# Mutating a minibinder against a dehydrogenase

Dehydrogenase target: MSDMDILAIASLSPNEREAKMGQLFQQLMPLSESEQVAALHNLIKEMAEKANDEQYKNLCLTNLKLAAALPDEELKRFLAVRMKASGELPKNLAERDLNLMQESLGEVDAQIRDKITRNMQ

Starting binder: DPEKDRVFLMFRIFYYLHLFKSNKDVDKEEVKEAVKELIKEFFKLLKEDDDVDEDEVEEFKELLEELAEDAKDPDEMKEFLQILLDALKQ

Predicted structure:
């Protein structure tokens, strides 16, 4: 966690960003739910406080793509954890996350959007 | 694009319900009112748009019920269920 700079990752080329965020996903998945929430809370807080909109959207688009590659059961768990982590932010930061995630959801391929939508439970 | 509009509303409802459940600093009355307005808008789109799949409506009702069951306060759960029932009634 402390060895990854989320803003630096946002500035990578799309392929490099996907690879780095994929590594973060692999590190995150075996953790407990509470550990996942804590890790995501810290990352989202840093994004919401420091990233510009372009950086934020790049991270969100890559996040959605990688999440959509998960099996349905794992995706449902990730979405719940992701939303809990965001919901624990101060209101203005959580609303920024909501708006930029919504924008990103509209920009991904329809297959990714459908996969995410049917697993929002 | 009406499909995207429904998805955006579903996502915002999903997000605000999680915010309601998880964020101790949020004004819960403000969130309840926002969720109520989003639910009204969603069903308005369902009525005005083309052939809406009944399976989509049922999935949305299941989402709302699941989130209401996870609420920490039973009285708030009853209020959310009443909002849902009123919205489905039109």
């Amino acid at each position: 966690m402390s060895d990854m700079d989320i803003l630096a990752i946002a500035s990578l080329s799309p392929n490099e960003r996907e690879a780095k965020m994929g590594q973060l996903f692999q590190q995150l998945m075996p953790l407990s739910e509470s550990e996942q929430v804590a890790a995501l809370h810290n990352l989202i807080k840093e994004m919401a406080e420091k990233a510009n909109d372009e950086q934020y959207k790049n991270l969100c688009l890559t996040n959605l793509k990688l999440a959509a590659a998960l099996p349905d059961e794992e995706l449902k768990r990730f979405l719940a954890v992701r939303m809990k982590a965001s919901g624990e932010l101060p209101k203005n930061l959580a609303e920024r996350d909501l708006n930029l995630m919504q924008e990103s959801l509209g920009e991904v391929d329809a297959q990714i959007r459908d996969k995410i939508t049917r697993n929002m439970q | 694009d009406p499909e995207k509009d429904r998805v955006f509303l579903m996502f915002r409802i999903f997000y605000y319900l999680h915010l309601f459940k998880s964020n101790k600093d949020v004004d819960k009355e403000e969130v309840k009112e926002a969720v109520k307005e989003l639910i009204k808008e969603f069903f308005k789109l369902l009525k005005e748009d083309d052939d809406v799949d009944e399976d989509e409506v049922e999935e949305f009702k299941e989402l709302l019920e699941e989130l209401a069951e996870d609420a920490k306060d039973p009285d708030e759960m009853k209020e959310f269920l009443q909002i849902l029932l009123d919205a489905l009634k039109q």

All structures and outcomes here are computed predictions, with no binding measured.

## Arg12→Lys + Glu66→Arg

Is Arg12→Lys + Glu66→Arg a stronger binder than the current lead, the starting design?

Prediction: No, weaker. In the lead, Arg12 on the binder's first helix packs against target Leu98 and hydrogen-bonds to Asn99 and Gln102, while third-helix Glu66 touches target Gln121. Lysine offers fewer hydrogen-bond donors and Arg66 reverses a charge, but the candidate cannot be placed reliably, leaving the cause open.

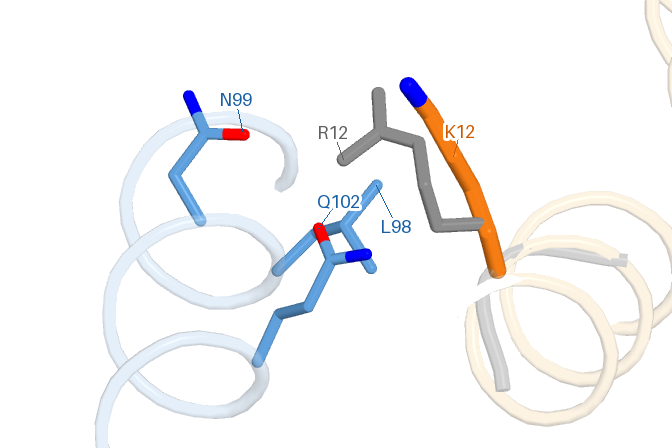
Arg12→Lys beside target Leu98, Asn99 and Gln102, with the old side chain gray, the new orange and target residues blue. Throughout, dashed lines are the polar contacts of just the one model drawn; the text follows the consensus of the predictions, so the two can differ.

## Phe11→Leu + Tyr15→Ile + Asn23→Leu

How should Phe11→Leu + Tyr15→Ile + Asn23→Leu bind relative to the current lead?

Prediction: Likely worse. Binder Phe11 fills a largely hydrophobic patch including target Met83, Leu98, Met101 and Met120. Binder Tyr15 hydrogen-bonds to target Ser86 and Asp97, and loop residue Asn23 to the target backbone. Aliphatic side chains cannot make those bonds, though the candidate's position is uncertain.

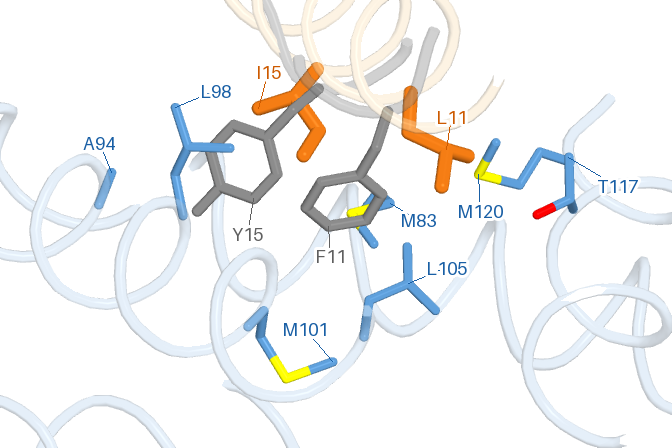
Tyr15→Ile and Phe11→Leu, overlaid on the earlier pose, near target Met83, Leu98 and Met101.

## Val7→Leu + Leu19→Pro

Does Val7→Leu + Leu19→Pro outperform the current lead?

Prediction: No, it underperforms, with no dependable pose. Binder Val7 rests on target Arg113, and binder Leu19 on target Gly87. Proline lacks a backbone NH and may distort the first helix.

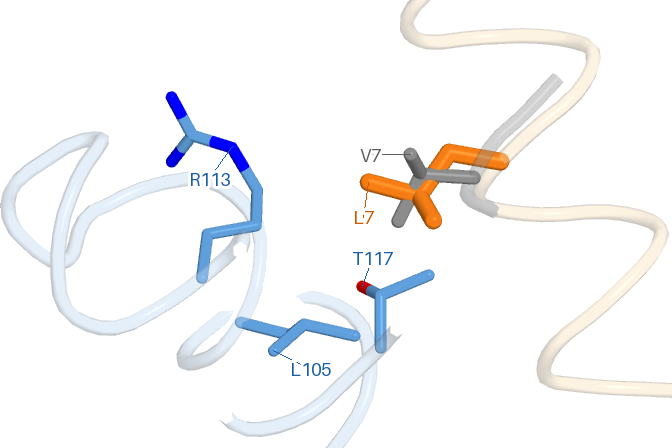
Val7→Leu near target Leu105, Arg113 and Thr117.

## Phe8→Tyr + Arg12→Leu

Does Phe8→Tyr + Arg12→Leu bind more strongly than the current lead?

Prediction: No, more weakly, and its placement is unclear. Binder Phe8 lies against target Gln102 and Gly106. An added hydroxyl might crowd this spot, while leucine cannot reproduce Arg12's hydrogen bonds.

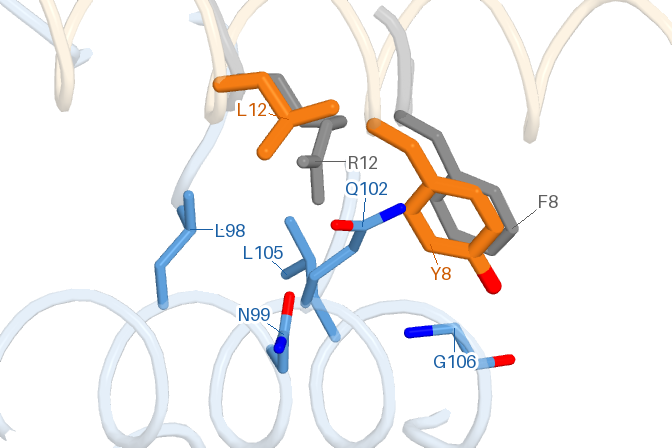
Arg12→Leu and Phe8→Tyr near target Leu98, Gln102 and Gly106.

## Phe8→Tyr + Tyr15→Asp + Glu30→Leu

What is the expected outcome of Phe8→Tyr + Tyr15→Asp + Glu30→Leu against the current lead?

Prediction: Likely impaired binding, with no settled pose. Asp15 would bring negative charge toward target Asp97, and second-helix Leu30 cannot keep Glu30's salt bridge to target Lys91. Either, or Tyr8, could be responsible.

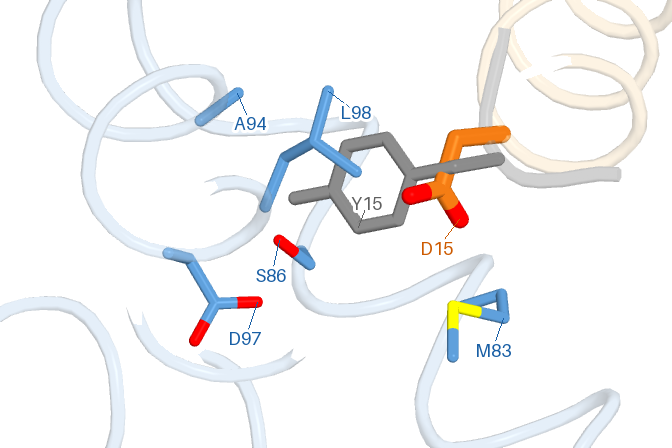
Tyr15→Asp, overlaid on the earlier pose, near target Ser86, Asp97 and Leu98.

## Phe11→Leu + Tyr15→Arg

Does Phe11→Leu + Tyr15→Arg outperform the current lead?

Prediction: No, it underperforms and cannot be positioned reliably. Arginine might pair with target Asp97, but probably replaces Tyr15's ring poorly against target Met83 and Leu98. The effect of Leu11 is unresolved.

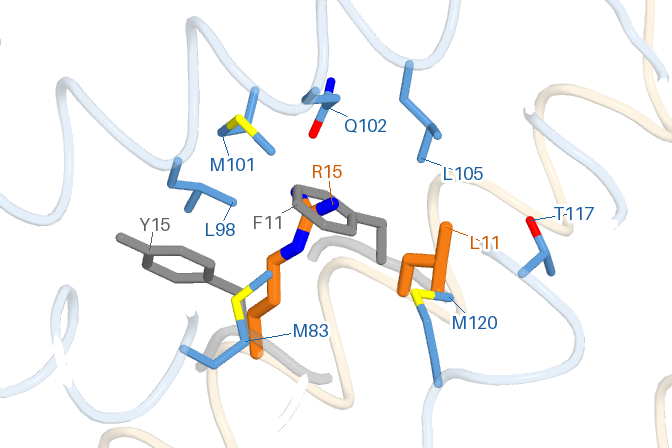
Tyr15→Arg and Phe11→Leu, overlaid on the earlier pose, near target Met83, Leu98 and Met120.

## Phe11→Leu

Is Phe11→Leu alone a stronger binder than the current lead?

Prediction: Yes, stronger, and it becomes the lead. Leucine keeps target Leu98, Met101, Gln102 and Met120 but leaves Met83 and Leu105. Binder Arg12 loses its hydrogen bonds, while binder Tyr16 gains target Glu95, and binder Leu19 and Val26 gain target Lys91. The smaller side chain may let the helix seat better. Earlier candidates carrying Leu11 therefore probably suffer from their other mutations.

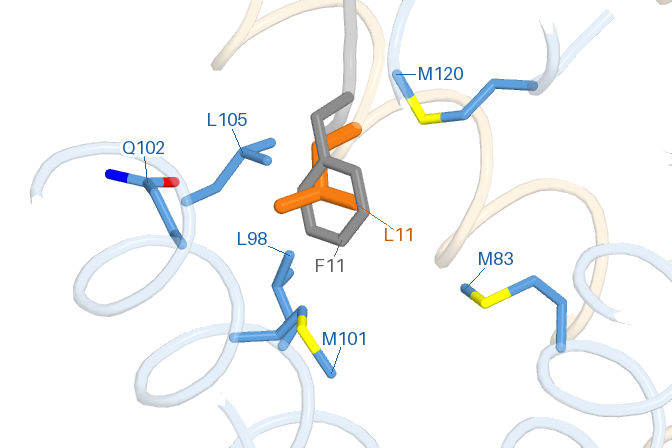
Phe11→Leu among target Met83, Leu98, Met101 and Met120.

## Phe8→Lys + Lys28→Val

How should Phe8→Lys + Lys28→Val compare with the current lead?

Prediction: Likely improved binding, so both carry forward. Binder Lys8 still packs on target Gln102, adding a backbone hydrogen bond there and a salt bridge to Glu103, so this polar spot seems to suit a cation. The binder shifts: its Arg12 pairs with target Glu95, and its Tyr15 loses the bond to target Asp97. Binder position 28 makes no steady contact, but its contribution is not isolated.

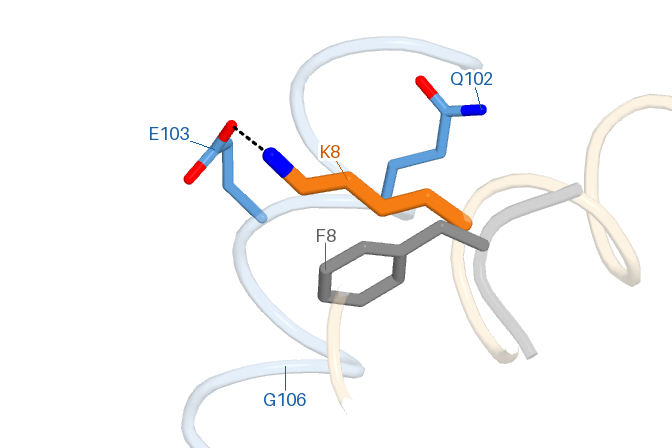
Phe8→Lys beside target Gln102, Glu103 and Gly106.

## Leu11→Val + Tyr15→Leu

Does Leu11→Val + Tyr15→Leu outperform the current lead?

Prediction: No, it falls far behind, with no trustworthy pose. Both central binder side chains shrink, probably underfilling the surface around target Leu98. Valine also favors helices less than leucine.

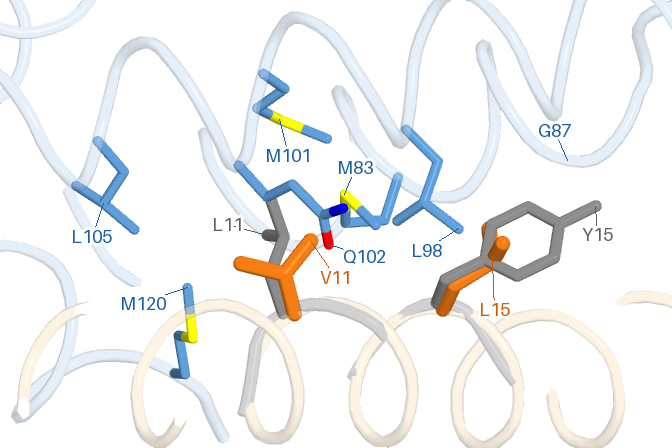
Leu11→Val and Tyr15→Leu near target Met83, Leu98 and Met101.

## Glu3→Ala + Leu88→Ala

Is Glu3→Ala + Leu88→Ala a stronger binder than the current lead?

Prediction: No, much weaker, and its placement is uncertain. Binder Glu3 sits near like-charged target Asp114 but forms a salt bridge with Arg113, which alanine cannot. Fourth-helix Leu88 has no steady target contact and may support the binder's fold.

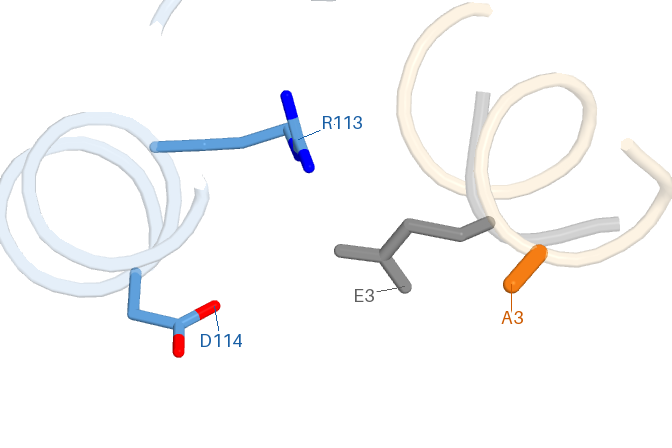
Glu3→Ala beside target Arg113 and Asp114.

## Leu11→Ala + Lys89→Ala

What should Leu11→Ala + Lys89→Ala do relative to the current lead?

Prediction: Likely impair binding greatly. Binder Ala11 only grazes the patch leucine fills, and fourth-helix Ala89 loses lysine's hydrogen bond to the backbone of target Met120. Binder Lys8 and Arg12 lose polar contacts too. An underfilled center is a plausible cause, though not an isolated one.

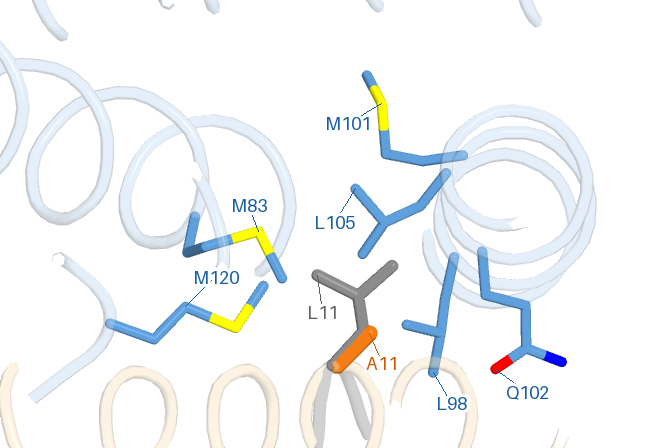
Leu11→Ala among target Leu98, Met101, Leu105 and Met120.

## Arg12→Lys + Leu19→Tyr + Leu64→Ala

Does Arg12→Lys + Leu19→Tyr + Leu64→Ala outperform the current lead?

Prediction: Yes, it outperforms, and all three are kept. Binder Lys12 retains target Leu98 but gives up Glu95 and Asn99. Binder Tyr19 packs on target Gly87 as leucine does, and binder position 64 has no steady contact. Elsewhere, binder Leu11 gains target Leu105, and binder Lys89 packs on target Met120. These changes do not clearly explain the gain, but Arg12's polar bonds appear dispensable here.

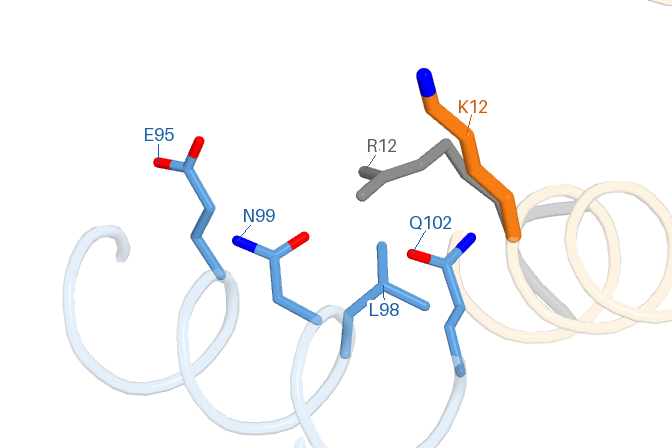
Arg12→Lys near target Glu95, Leu98 and Asn99.

## Leu11→Phe + Lys12→Tyr + His18→Phe

Is Leu11→Phe + Lys12→Tyr + His18→Phe a stronger binder than the current lead?

Prediction: No, far weaker. Binder Phe11 trades target Leu105 for Met83, binder Tyr12 stays on target Leu98, and binder Phe18 loses histidine's bond to the backbone of target Gln121. Binder Val7, Lys8 and Lys89 also lose contacts. Together, the bulky rings may keep the helix from seating well.

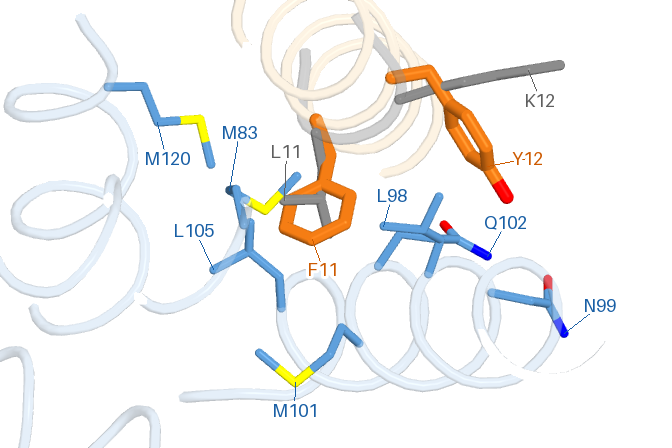
Leu11→Phe and Lys12→Tyr near target Met83, Leu98 and Leu105.

## Phe14→Met + His18→Ala

What is expected of Phe14→Met + His18→Ala relative to the current lead?

Prediction: Likely improved binding, and both carry forward. Binder Met14 keeps target Met83 and Met120 while leaving Leu79 and Gln121. Binder Ala18 touches only target Met83, so histidine's hydrogen bond seems unnecessary. Binder Met10 gains target Met120. Less bulk may let the helix settle against these methionines, though neither mutation is tested alone.

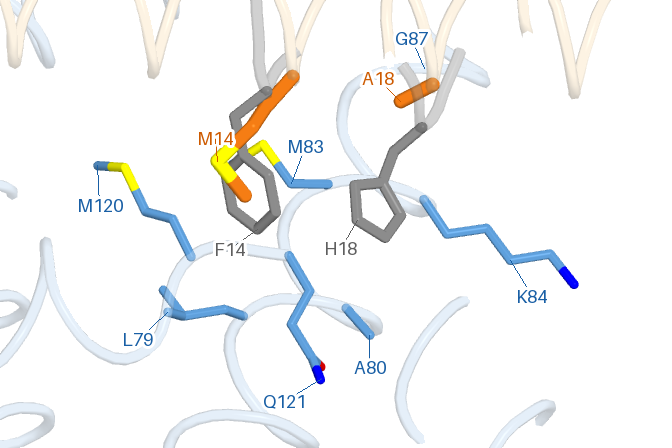
Phe14→Met and His18→Ala near target Met83, Met120 and Gln121.

## Tyr15→Phe

Does Tyr15→Phe outperform the current lead?

Prediction: No, it underperforms badly. In this lead, binder Tyr15 again hydrogen-bonds to target Asp97. Phenylalanine keeps target Met83 and Leu98 but exchanges Ser86 and Asp97 for Gly87 and Ala94. Binder Tyr19 and Ser22 lose target Lys91 and Glu88, respectively. Only a hydroxyl is removed, suggesting that it helps position this end of the helix.

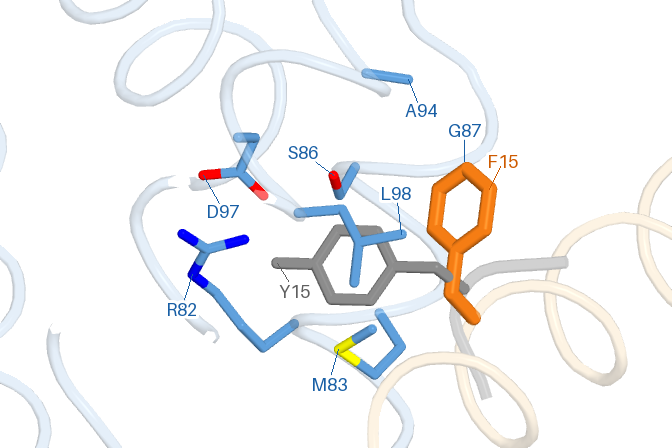
Tyr15→Phe near target Met83, Ser86, Asp97 and Leu98.

## Asn23→His + Leu85→Gln + Lys89→Leu

Is Asn23→His + Leu85→Gln + Lys89→Leu a stronger binder than the current lead?

Prediction: No, weaker. Binder His23 keeps the bond to target Gly87's backbone and adds contacts with Glu88 and Leu89. However, binder Gln85 only brushes target Gln121, where leucine packs, and binder Leu89 loses the bond to target Met120's backbone. These fourth-helix losses may outweigh the loop's gains.

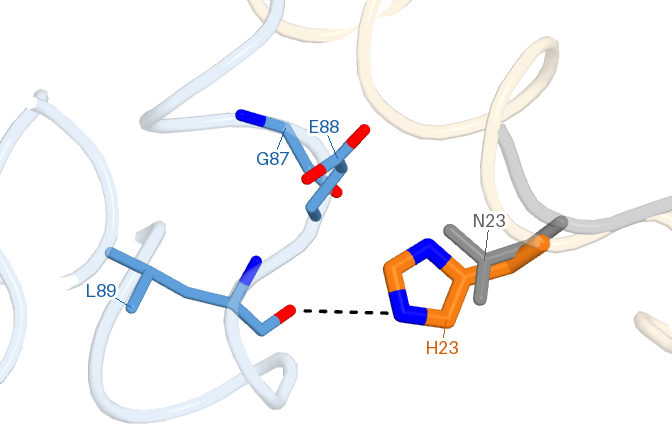
Asn23→His beside target Gly87, Glu88 and Leu89.

## What this target wants from a binder

The best design carries Phe8→Lys + Leu11 in place of phenylalanine, together with Arg12→Lys + Phe14→Met + His18→Ala + Leu19→Tyr + Lys28→Val + Leu64→Ala. It has a confidently modelled interface and is predicted to bind far better than the starting design.

Final binder: DPEKDRVKLMLKIMYYLAYFKSNKDVDVEEVKEAVKELIKEFFKLLKEDDDVDEDEVEEFKELAEELAEDAKDPDEMKEFLQILLDALKQ

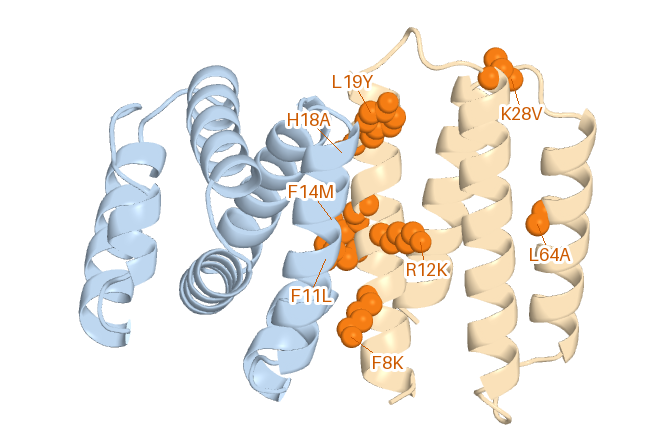
The final complex, with the target pale blue, the binder pale orange and mutated side chains as orange spheres.

The predictions favor a first helix laid across target Met83, Leu98, Met101, Leu105 and Met120. Single mutations give the clearest preferences: leucine over phenylalanine at binder position 11, and tyrosine at 15, combining ring packing with a hydroxyl for target Asp97.

With less certainty, they favor flexible Met14 and small Ala18 against target Met83, and lysines at binder positions 8 and 12 beside target Gln102 and Leu98. At the edges, they support keeping binder Glu30 for target Lys91, and binder Leu85 and Lys89 against the target's C-terminal end.

They disfavor combinations that shrink binder position 11 below leucine, crowd the helix face with aromatic rings or put proline in that helix. Every candidate that replaces Tyr15 is predicted to bind worse.